# Designing a minibinder for glutathione S-transferase

The target is a glutathione S-transferase from flowering plants (Mesangiospermae).

Target sequence: MATVEEEKAGMVLLDFWVSPFGQRCRIALAEKGLQYEYREEDLVNSKSELLLRSNPVHKKIPVLLHHGRPVCESLVILDYLDEAFPDTPQLLPAPAYARARARFWADYVDKKVYECGSRLWKLKGELQAQARAEMVEILGTLEAELGEKDWFGGDSFGLVDVALAPFTAWFYSYEKYGEFSVDKVCPTLAAWARRCGERDSVAKHLTPPEKVYAFIDVLKKKYGVE

Starting binder: SPRRFSSGMSFEEAFALLAELARATRAGDADRTRAIRERFREALTPEEYRELAEEFINSARNSGFFTDSEAREFRRVHLGE

Co-folded model of the target and the binder:
């Protein structure tokens, strides 16, 4: 029987409030009922020595410290949590092929959504229109994979759901800058996004869409896009 | 904080000027980019400019503003790498 002290002493999450990648970790920890210490990093001004020591290669959040040992990269952290806490709700399914498919789609989200979305709010004109078309294609591809399932994990909220759910807060910004509607182009995915928002783990940790939009505006001004 | 380069230009001023250089470069404003590069040559040593650019890139990566590919492109354009 693990004590409450052993559980609490075990984990610290180095994070940034608006990061969809950090939100993956917060949602996963909540889904598993795992306690941890949350540490907000000031990525805009300066990084803590702890972050720089814990992830010297990429110097990025999220970082999970488990018994003082760092696990870096959001999707690596999610895999780690499944393996380290086998008696909690699992994000990956049991069959090997289903695990491979889940990892494939989580990787697809990881490589496509933020990068394309960032072009929507950074670019103008023809390049922005190309990013819009690409985002609609990316979301349509994800919608086809969702199909008639309630979750990407089928009957349960799984790895792909955790990987993608944080971006539902970013959809508002993508829609505003890209001048399209997720609800109109991907109605099944829009319904999934609403279901995610009703889930405690997501609702507690998802940044309000308006605050994401405001944050993007701050970044655009700071780094010379506007 | 009131960090300054050897010329007396503040870090905050230099950071904002680099952001403006990035904007002007993206817009193809050759006159503006030339003017800003001249200001940097007058105000910063090459080492100080590199320090500024590296901190800008790292700040943008850390906040999520730059993807890895955007950070590489910024480095290529503004540091010649």
């Amino acid at each position: 029987m693990a004590t409450v002290e052993e559980e609490k002493a075990g984990m610290v999450l180095l994070d940034f409030w608006v990061s969809p990648f950090g939100q993956r970790c917060r949602i996963a920890l909540a889904e598993k009922g795992l306690q941890y210490e949350y540490r907000e990093e000031d990525l805009v001004n300066s990084k803590s020595e702890l972050l720089l020591r814990s992830n010297p290669v990429h110097k990025k959040i999220p970082v999970l410290l488990h018994h003082g040992r760092p696990v870096c990269e959001s999707l690596v952290i999610l895999d780690y949590l499944d393996e380290a806490f086998p008696d909690t709700p699992q994000l990956l399914p049991a069959p090997a092929y289903a695990r491979a498919r889940a990892r494939f789609w989580a990787d697809y989200v990881d490589k496509k959504v933020y990068e394309c979305g960032s072009r929507l709010w950074k670019l103008k004109g023809e390049l922005q229109a190309q990013a819009r078309a690409e985002m609609v294609e990316i979301l349509g591809t994800l919608e086809a994979e969702l199909g008639e399932k309630d979750w990407f994990g089928g009957d349960s909220f799984g790895l792909v759901d955790v990987a993608l759910a944080p971006f539902t807060a970013w959809f508002y910004s993508y829609e505003k800058y890209g001048e399209f509607s997720v609800d109109k182009v991907c109605p099944t995915l829009a319904a999934w996004a609403r279901r995610c928002g009703e889930r405690d783990s997501v609702a507690k940790h998802l940044t309000p869409p308006e605050k994401v939009y405001a944050f993007i505006d701050v970044l655009k001004k700071k780094y010379g896009v506007e | 904080s009131p960090r300054r380069f050897s010329s007396g230009m503040s870090f905050e001023e230099a950071f904002a000027l680099l952001a403006e250089l990035a904007r002007a470069t993206r817009a193809g404003d050759a006159d503006r980019t030339r003017a800003i590069r001249e200001r940097f040559r007058e105000a910063l040593t090459p080492e100080e400019y590199r320090e500024l650019a590296e901190e800008f890139i790292n700040s943008a990566r850390n906040s999520g503003f730059f993807t890895d590919s955007e950070a590489r492109e910024f480095r290529r354009v503004h540091l010649g790498e």

All structures and outcomes here are computed rather than measured, with each effect judged by comparing predicted interfaces.

## Round 1: S59N

The binder's Ser59 hydrogen-bonds to the target's Val44 backbone and Tyr223, so what does asparagine do here?

The calculation finds little difference, and the starting design remains the baseline, the best so far. Asn59 bonds to the target's Leu43 backbone and keeps its own backbone bond to Tyr223, apparently an even trade.

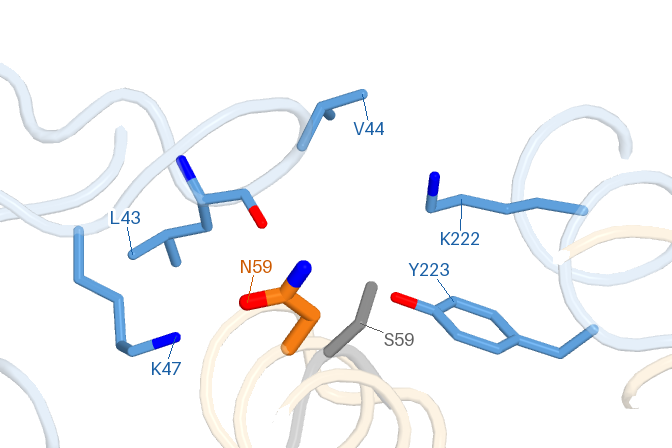
S59N near target Leu43, Val44 and Tyr223, with the old side chain gray, the new one orange and target residues blue. These views use one predicted model apiece and draw its polar contacts as dashes; the text counts only contacts that most of the models share.

## Round 2: R23I

What happens when isoleucine replaces the binder's Arg23, which lies in helix 1 against target Gly224 and Glu226?

The swap is expected to hurt badly and is dropped. The binder can no longer be placed reliably. A short, branched hydrocarbon may be a poor match for the target's polar chain end.

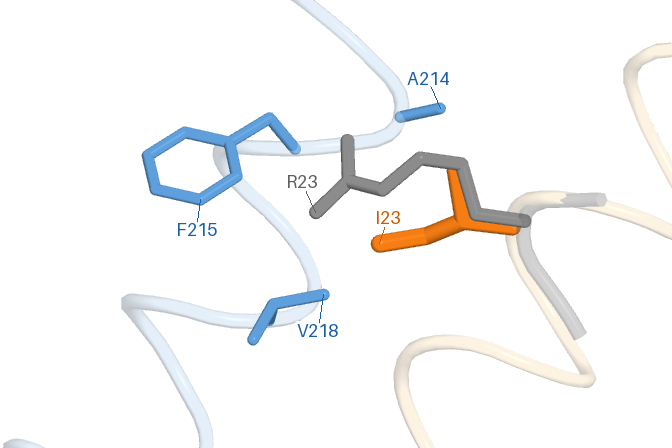
R23I with target Ala214, Phe215 and Val218, the old binder overlaid on the new pose.

## Round 3: E70D

Glu70, in binder helix 4, forms a salt bridge with target Lys122. How does a shorter acid fare?

Aspartate is favored by the calculation, and E70D enters the baseline. The salt bridge survives, while binder Arg23, Arg26 and Phe65 gain contacts with target Lys221, Val225 and Lys220, respectively. The shorter link may settle the binder more snugly.

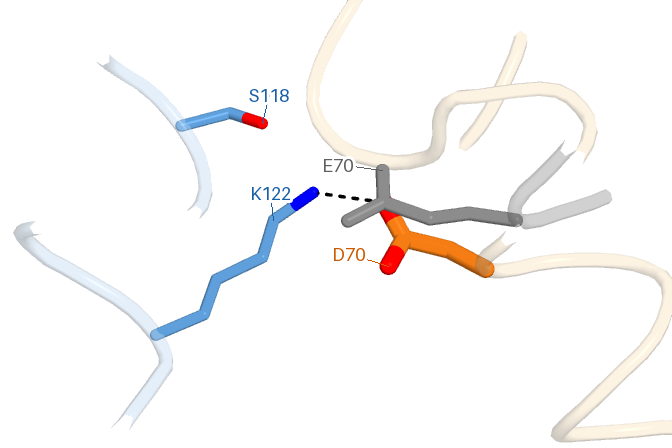
E70D beside target Ser118 and Lys122.

## Round 4: N62D

Asn62, in binder helix 3, hydrogen-bonds to target Lys47. What does a negative charge do here?

It is expected to hurt, so the baseline stands. Asp62 makes a salt bridge with that lysine, but binder Arg23 loses its bond to target Lys221, and binder Asp70 its packing against target Lys122. Those losses may outweigh the new charge pair.

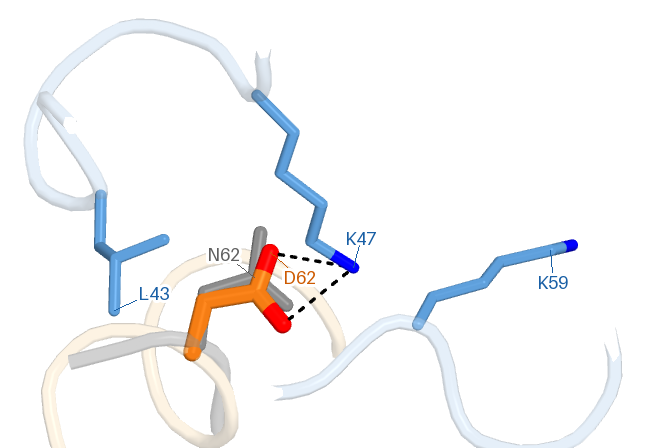
N62D among target Leu43, Lys47 and Lys59.

## Round 5: A60L

Ala60, in binder helix 3, rests against target Tyr223 and bonds to it through the backbone. What if it grows into leucine?

The calculation strongly disfavors this swap, and alanine stays. No trustworthy placement emerges, which suggests there is little spare room beside the tyrosine.

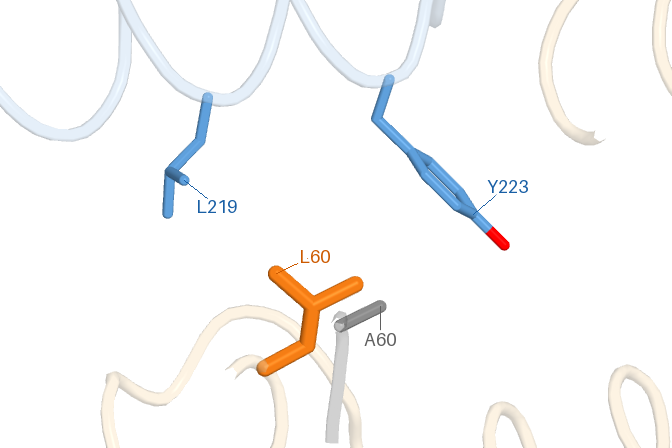
A60L with target Leu219 and Tyr223.

## Round 6: R23M

Binder Arg23 now hydrogen-bonds to the backbones of target Lys221 and Gly224. How does methionine compare?

It is expected to hurt greatly and is set aside, with the binder's placement again uncertain. Methionine is long and flexible, so the missing ingredient is probably arginine's charged, hydrogen-bonding tip.

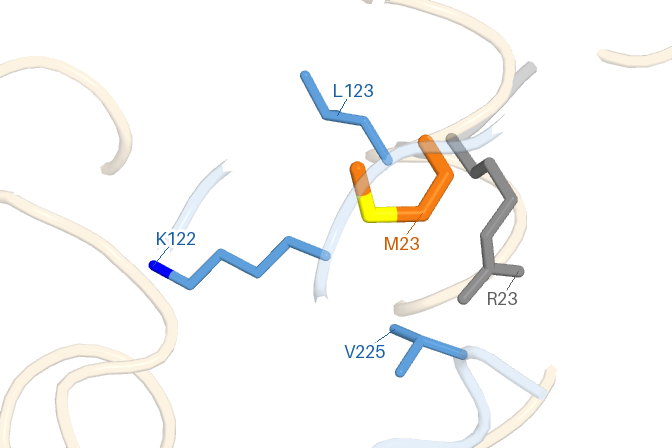
R23M with target Lys122, Leu123 and Val225, the old binder overlaid on the new pose.

## Round 7: A22N

Ala22, in binder helix 1, only grazes target Tyr223 and Gly224. What comes of asparagine here?

The swap is expected to help and joins E70D in the baseline. Asn22 hydrogen-bonds to the target's Tyr223 backbone, and binder Arg26 gains a bond to the target's Lys122 backbone. The amide seems to reach a partner that a methyl group cannot use.

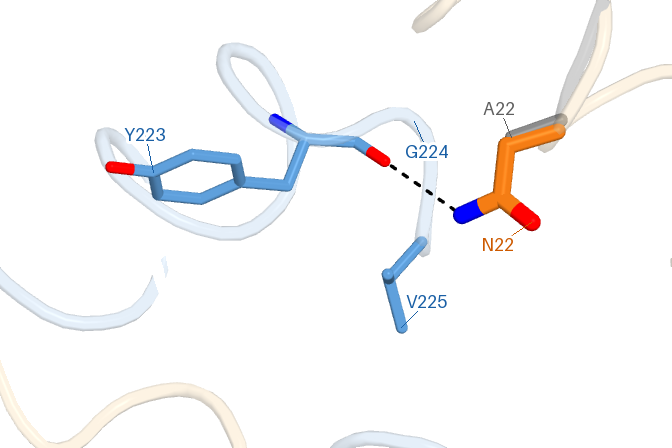
A22N beside target Tyr223, Gly224 and Val225.

## Round 8: A19L

What does leucine do in place of Ala19, which meets target Tyr223 from binder helix 1?

It is heavily disfavored by the calculation and is not kept. Leu19 still touches the tyrosine, but despite gains elsewhere, binder Phe15, Asn22 and Arg23 lose contacts along target Lys221 to Tyr223. The extra bulk probably shifts the helix.

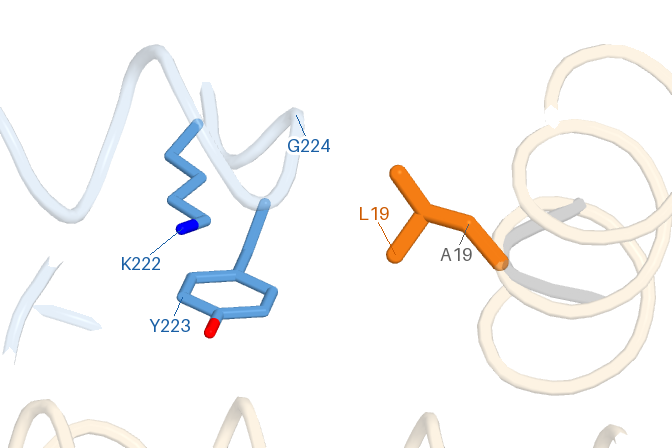
A19L with target Lys222, Tyr223 and Gly224, the old binder overlaid on the new pose.

## Round 9: F66Y

Phe66, in a binder loop, just brushes target Lys122. Does adding a hydroxyl matter?

No real change is expected, and the baseline holds. Tyr66 is equally peripheral, which probably leaves the hydroxyl little to do.

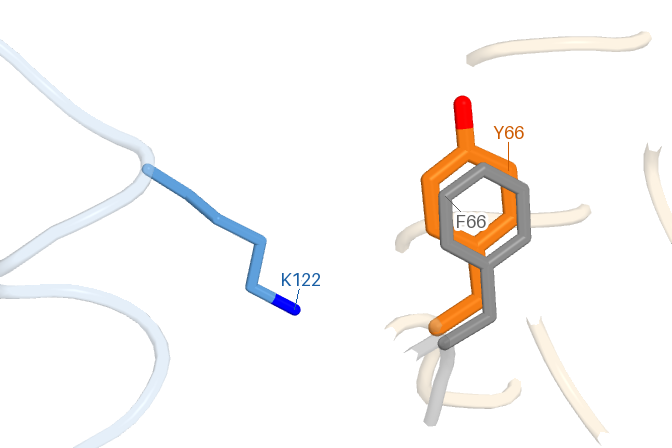
F66Y near target Lys122.

## Round 10: N62W

What if binder Asn62, with its hydrogen bond to target Lys47, becomes tryptophan?

The two come out about level, so asparagine stays. Trp62 bonds to the target's Asp42 and Leu43 backbones and lies against Leu43, Lys47, Leu51 and Lys59. The site seems roomy, but the contacts do not explain why filling it brings no gain.

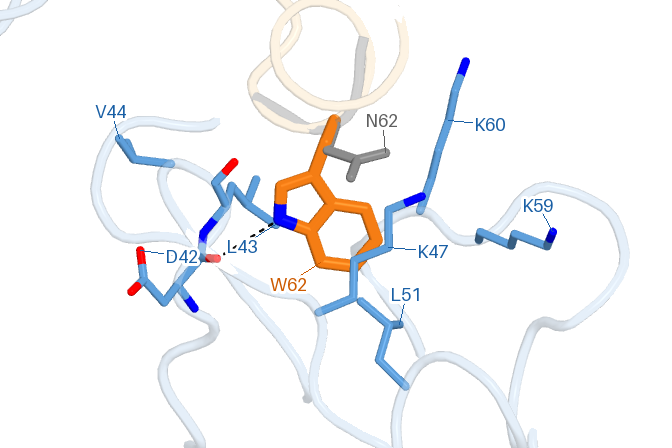
N62W among target Asp42, Leu43, Lys47, Leu51 and Lys59.

## Round 11: R23A and S59N

Binder Arg23 bonds to target Lys221 and Gly224 and now pairs with Glu226, while binder Ser59 links target Val44 and Tyr223. What follows when they become alanine and asparagine?

Together the swaps are expected to hurt, and neither is kept. Both new residues scarcely reach the target, and binder Asn22 and Arg26 lose their bonds to its backbone. This round alone cannot divide the blame.

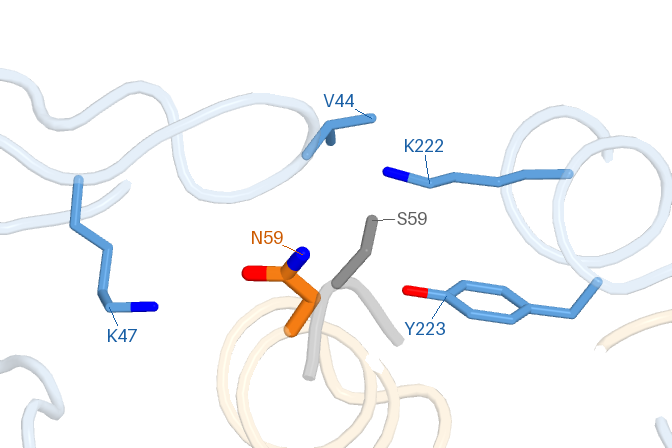
S59N with target Val44, Lys47, Lys222 and Tyr223.

## Round 12: R23Q

How does glutamine, polar but neutral, serve in place of binder Arg23 beside target Lys221, Gly224 and Glu226?

The calculation disfavors it, leaving the baseline unchanged. Gln23 only rests against target Gly224, and binder Asn22 and Arg26 again lose their bonds. Polarity alone appears insufficient without arginine's reach and charge.

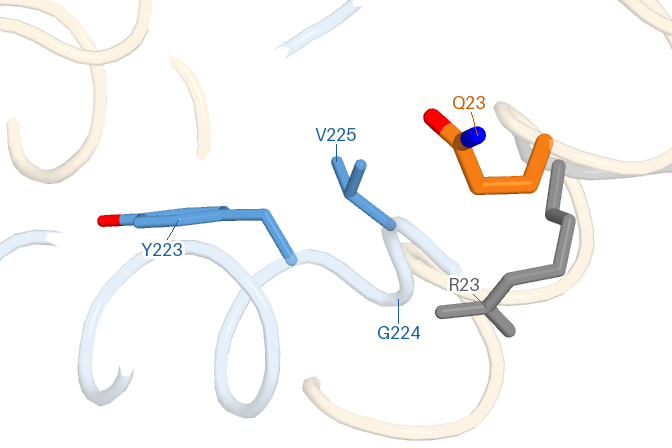
R23Q with target Tyr223, Gly224 and Val225, the old binder overlaid on the new pose.

## Round 13: F15W and A60S

Phe15, in binder helix 1, leans on target Lys222 and Tyr223, and binder Ala60 meets the same tyrosine. What happens with tryptophan and serine in their places?

This pair is expected to hurt severely and is discarded. Trp15 adds a bond to the target's Lys222 backbone, but Ser60 lacks alanine's backbone bond to the tyrosine, and binder Arg23 loses its links to target Lys221 and Glu226. Either swap could be responsible on this evidence.

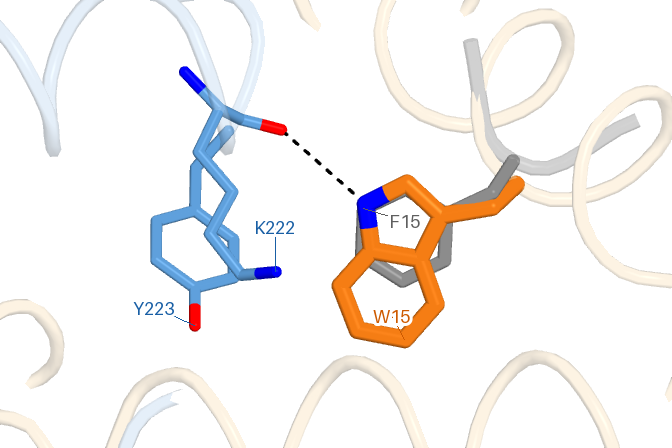
F15W beside target Lys222 and Tyr223.

## Round 14: R23A

What does alanine alone do at binder Arg23, the partner of target Lys221, Gly224 and Glu226?

It is strongly disfavored by the calculation, so arginine remains. Ala23 keeps only its packing against target Gly224, and the lost polar links are the likely cost. The contacts do not clearly explain why the drop is milder alongside S59N in round 11.

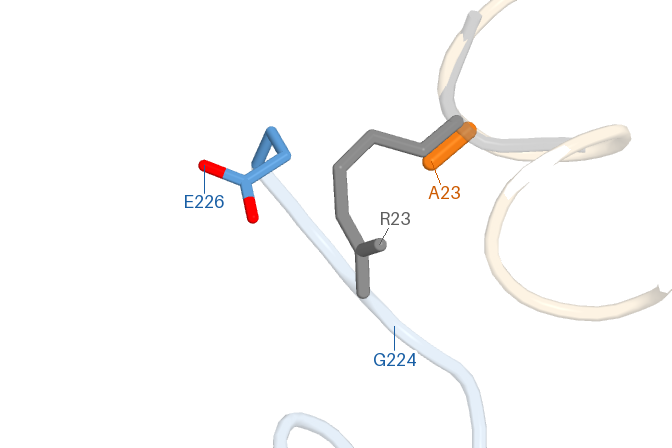
R23A with target Gly224 and Glu226, the old binder overlaid on the new pose.

## Round 15: F15W

What if binder Phe15, packed against target Lys222 and Tyr223, becomes tryptophan with no other swap?

The expected effect is neutral, and the baseline stays. Trp15 keeps the packing and bonds to the target's Lys222 backbone, perhaps offsetting binder Arg23's lost bond to target Lys221. This points to A60S, alone or in combination, as the trouble in round 13.

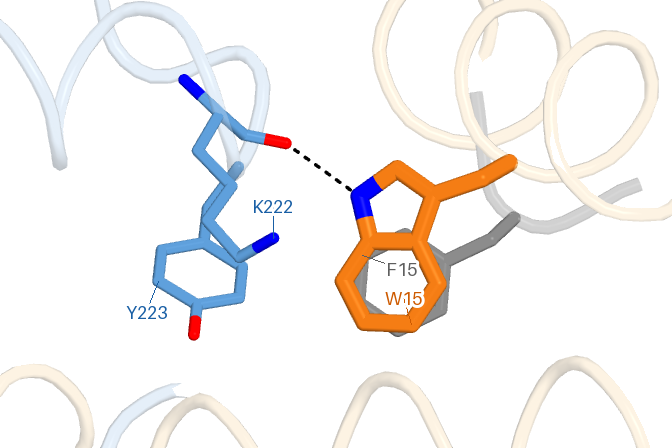
F15W against target Lys222 and Tyr223.

## Round 16: F65L

From a binder loop, Phe65 touches target Lys122, Leu219, Lys220, Tyr223 and Val225. How does leucine do there?

Leucine is expected to hurt and is not adopted. It keeps most of those contacts, trading target Lys220 for Trp121, while binder Asn62 moves from target Lys47 to Lys59. These mixed changes offer no clear cause.

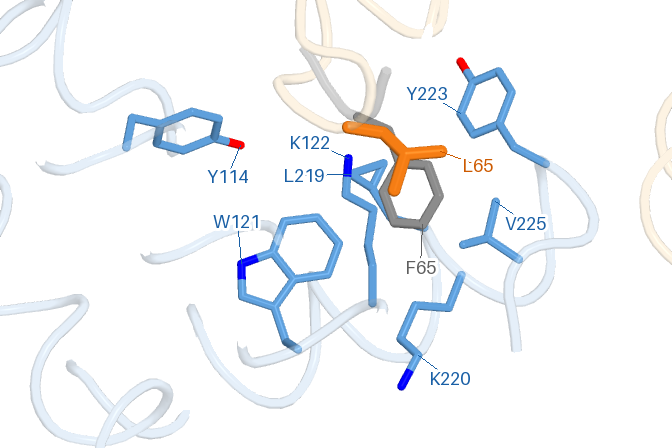
F65L among target Trp121, Lys122, Leu219, Tyr223 and Val225.

## Round 17: S63T and F65A

Ser63, in binder helix 3, hardly reaches target Leu43, Val44, Leu219 and Tyr223, whereas binder Phe65 packs broadly around target Lys122 and Tyr223. What do threonine and alanine do together?

The calculation strongly favors the pair, which enters the baseline. Thr63 nestles against target Phe16, Leu43 and Tyr223 and hydrogen-bonds to the tyrosine. Ala65 keeps its backbone bond to target Lys122 and still touches Leu219 and Tyr223. Binder Asn58 and Asn62 gain bonds to the target's Lys59 backbone, and binder Ser59 to that of Leu43.

A smaller loop residue may let helix 3 settle while threonine's methyl group fills a nonpolar gap, but neither swap is tested alone.

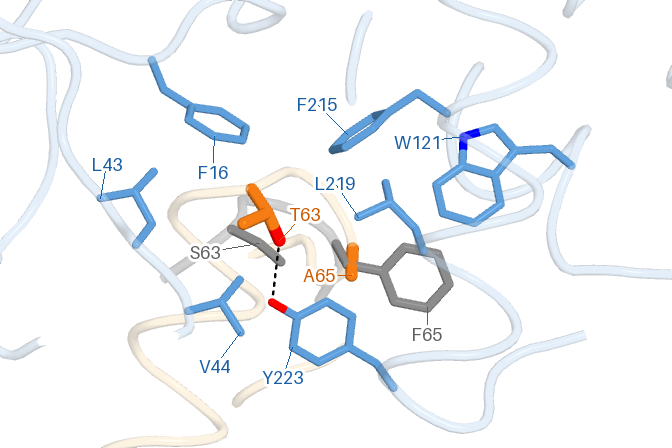
S63T and F65A with target Phe16, Leu43, Trp121, Leu219 and Tyr223.

## What this target wants

The best design overall carries A22N, S63T, F65A and E70D, and the calculation favors it over the start by a wide margin.

Final binder: SPRRFSSGMSFEEAFALLAELNRATRAGDADRTRAIRERFREALTPEEYRELAEEFINSARNTGAFTDSDAREFRRVHLGE

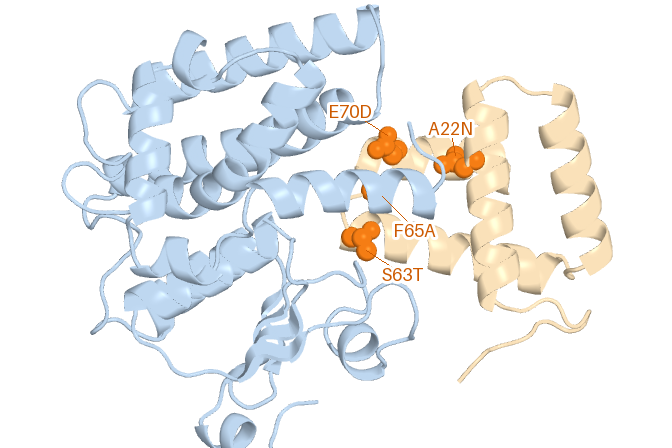
The final complex, with the target pale blue, the binder pale orange and side chains that differ from the start as orange spheres.

The predictions favor a binder that surrounds target Tyr223, using aromatic rings at binder positions 15 and 56, alanines at 19 and 60, and small hydrogen-bonding residues at 59 and 63. Binder Thr63 and Ala65 are favored as a pair.

Around that core, they favor polar side chains of suitable length. Binder Asn22 reaches the backbone near the target's chain end, binder Arg23 links target Lys221 and Glu226, and binder Asp70 pairs with target Lys122.

On the binder, the predictions argue against replacing Arg23, enlarging Ala19 or Ala60, and placing aspartate at 62 or leucine at 65. Tryptophan at 15 or 62 is tolerated without benefit, so extra contacts alone do not ensure stronger predicted binding.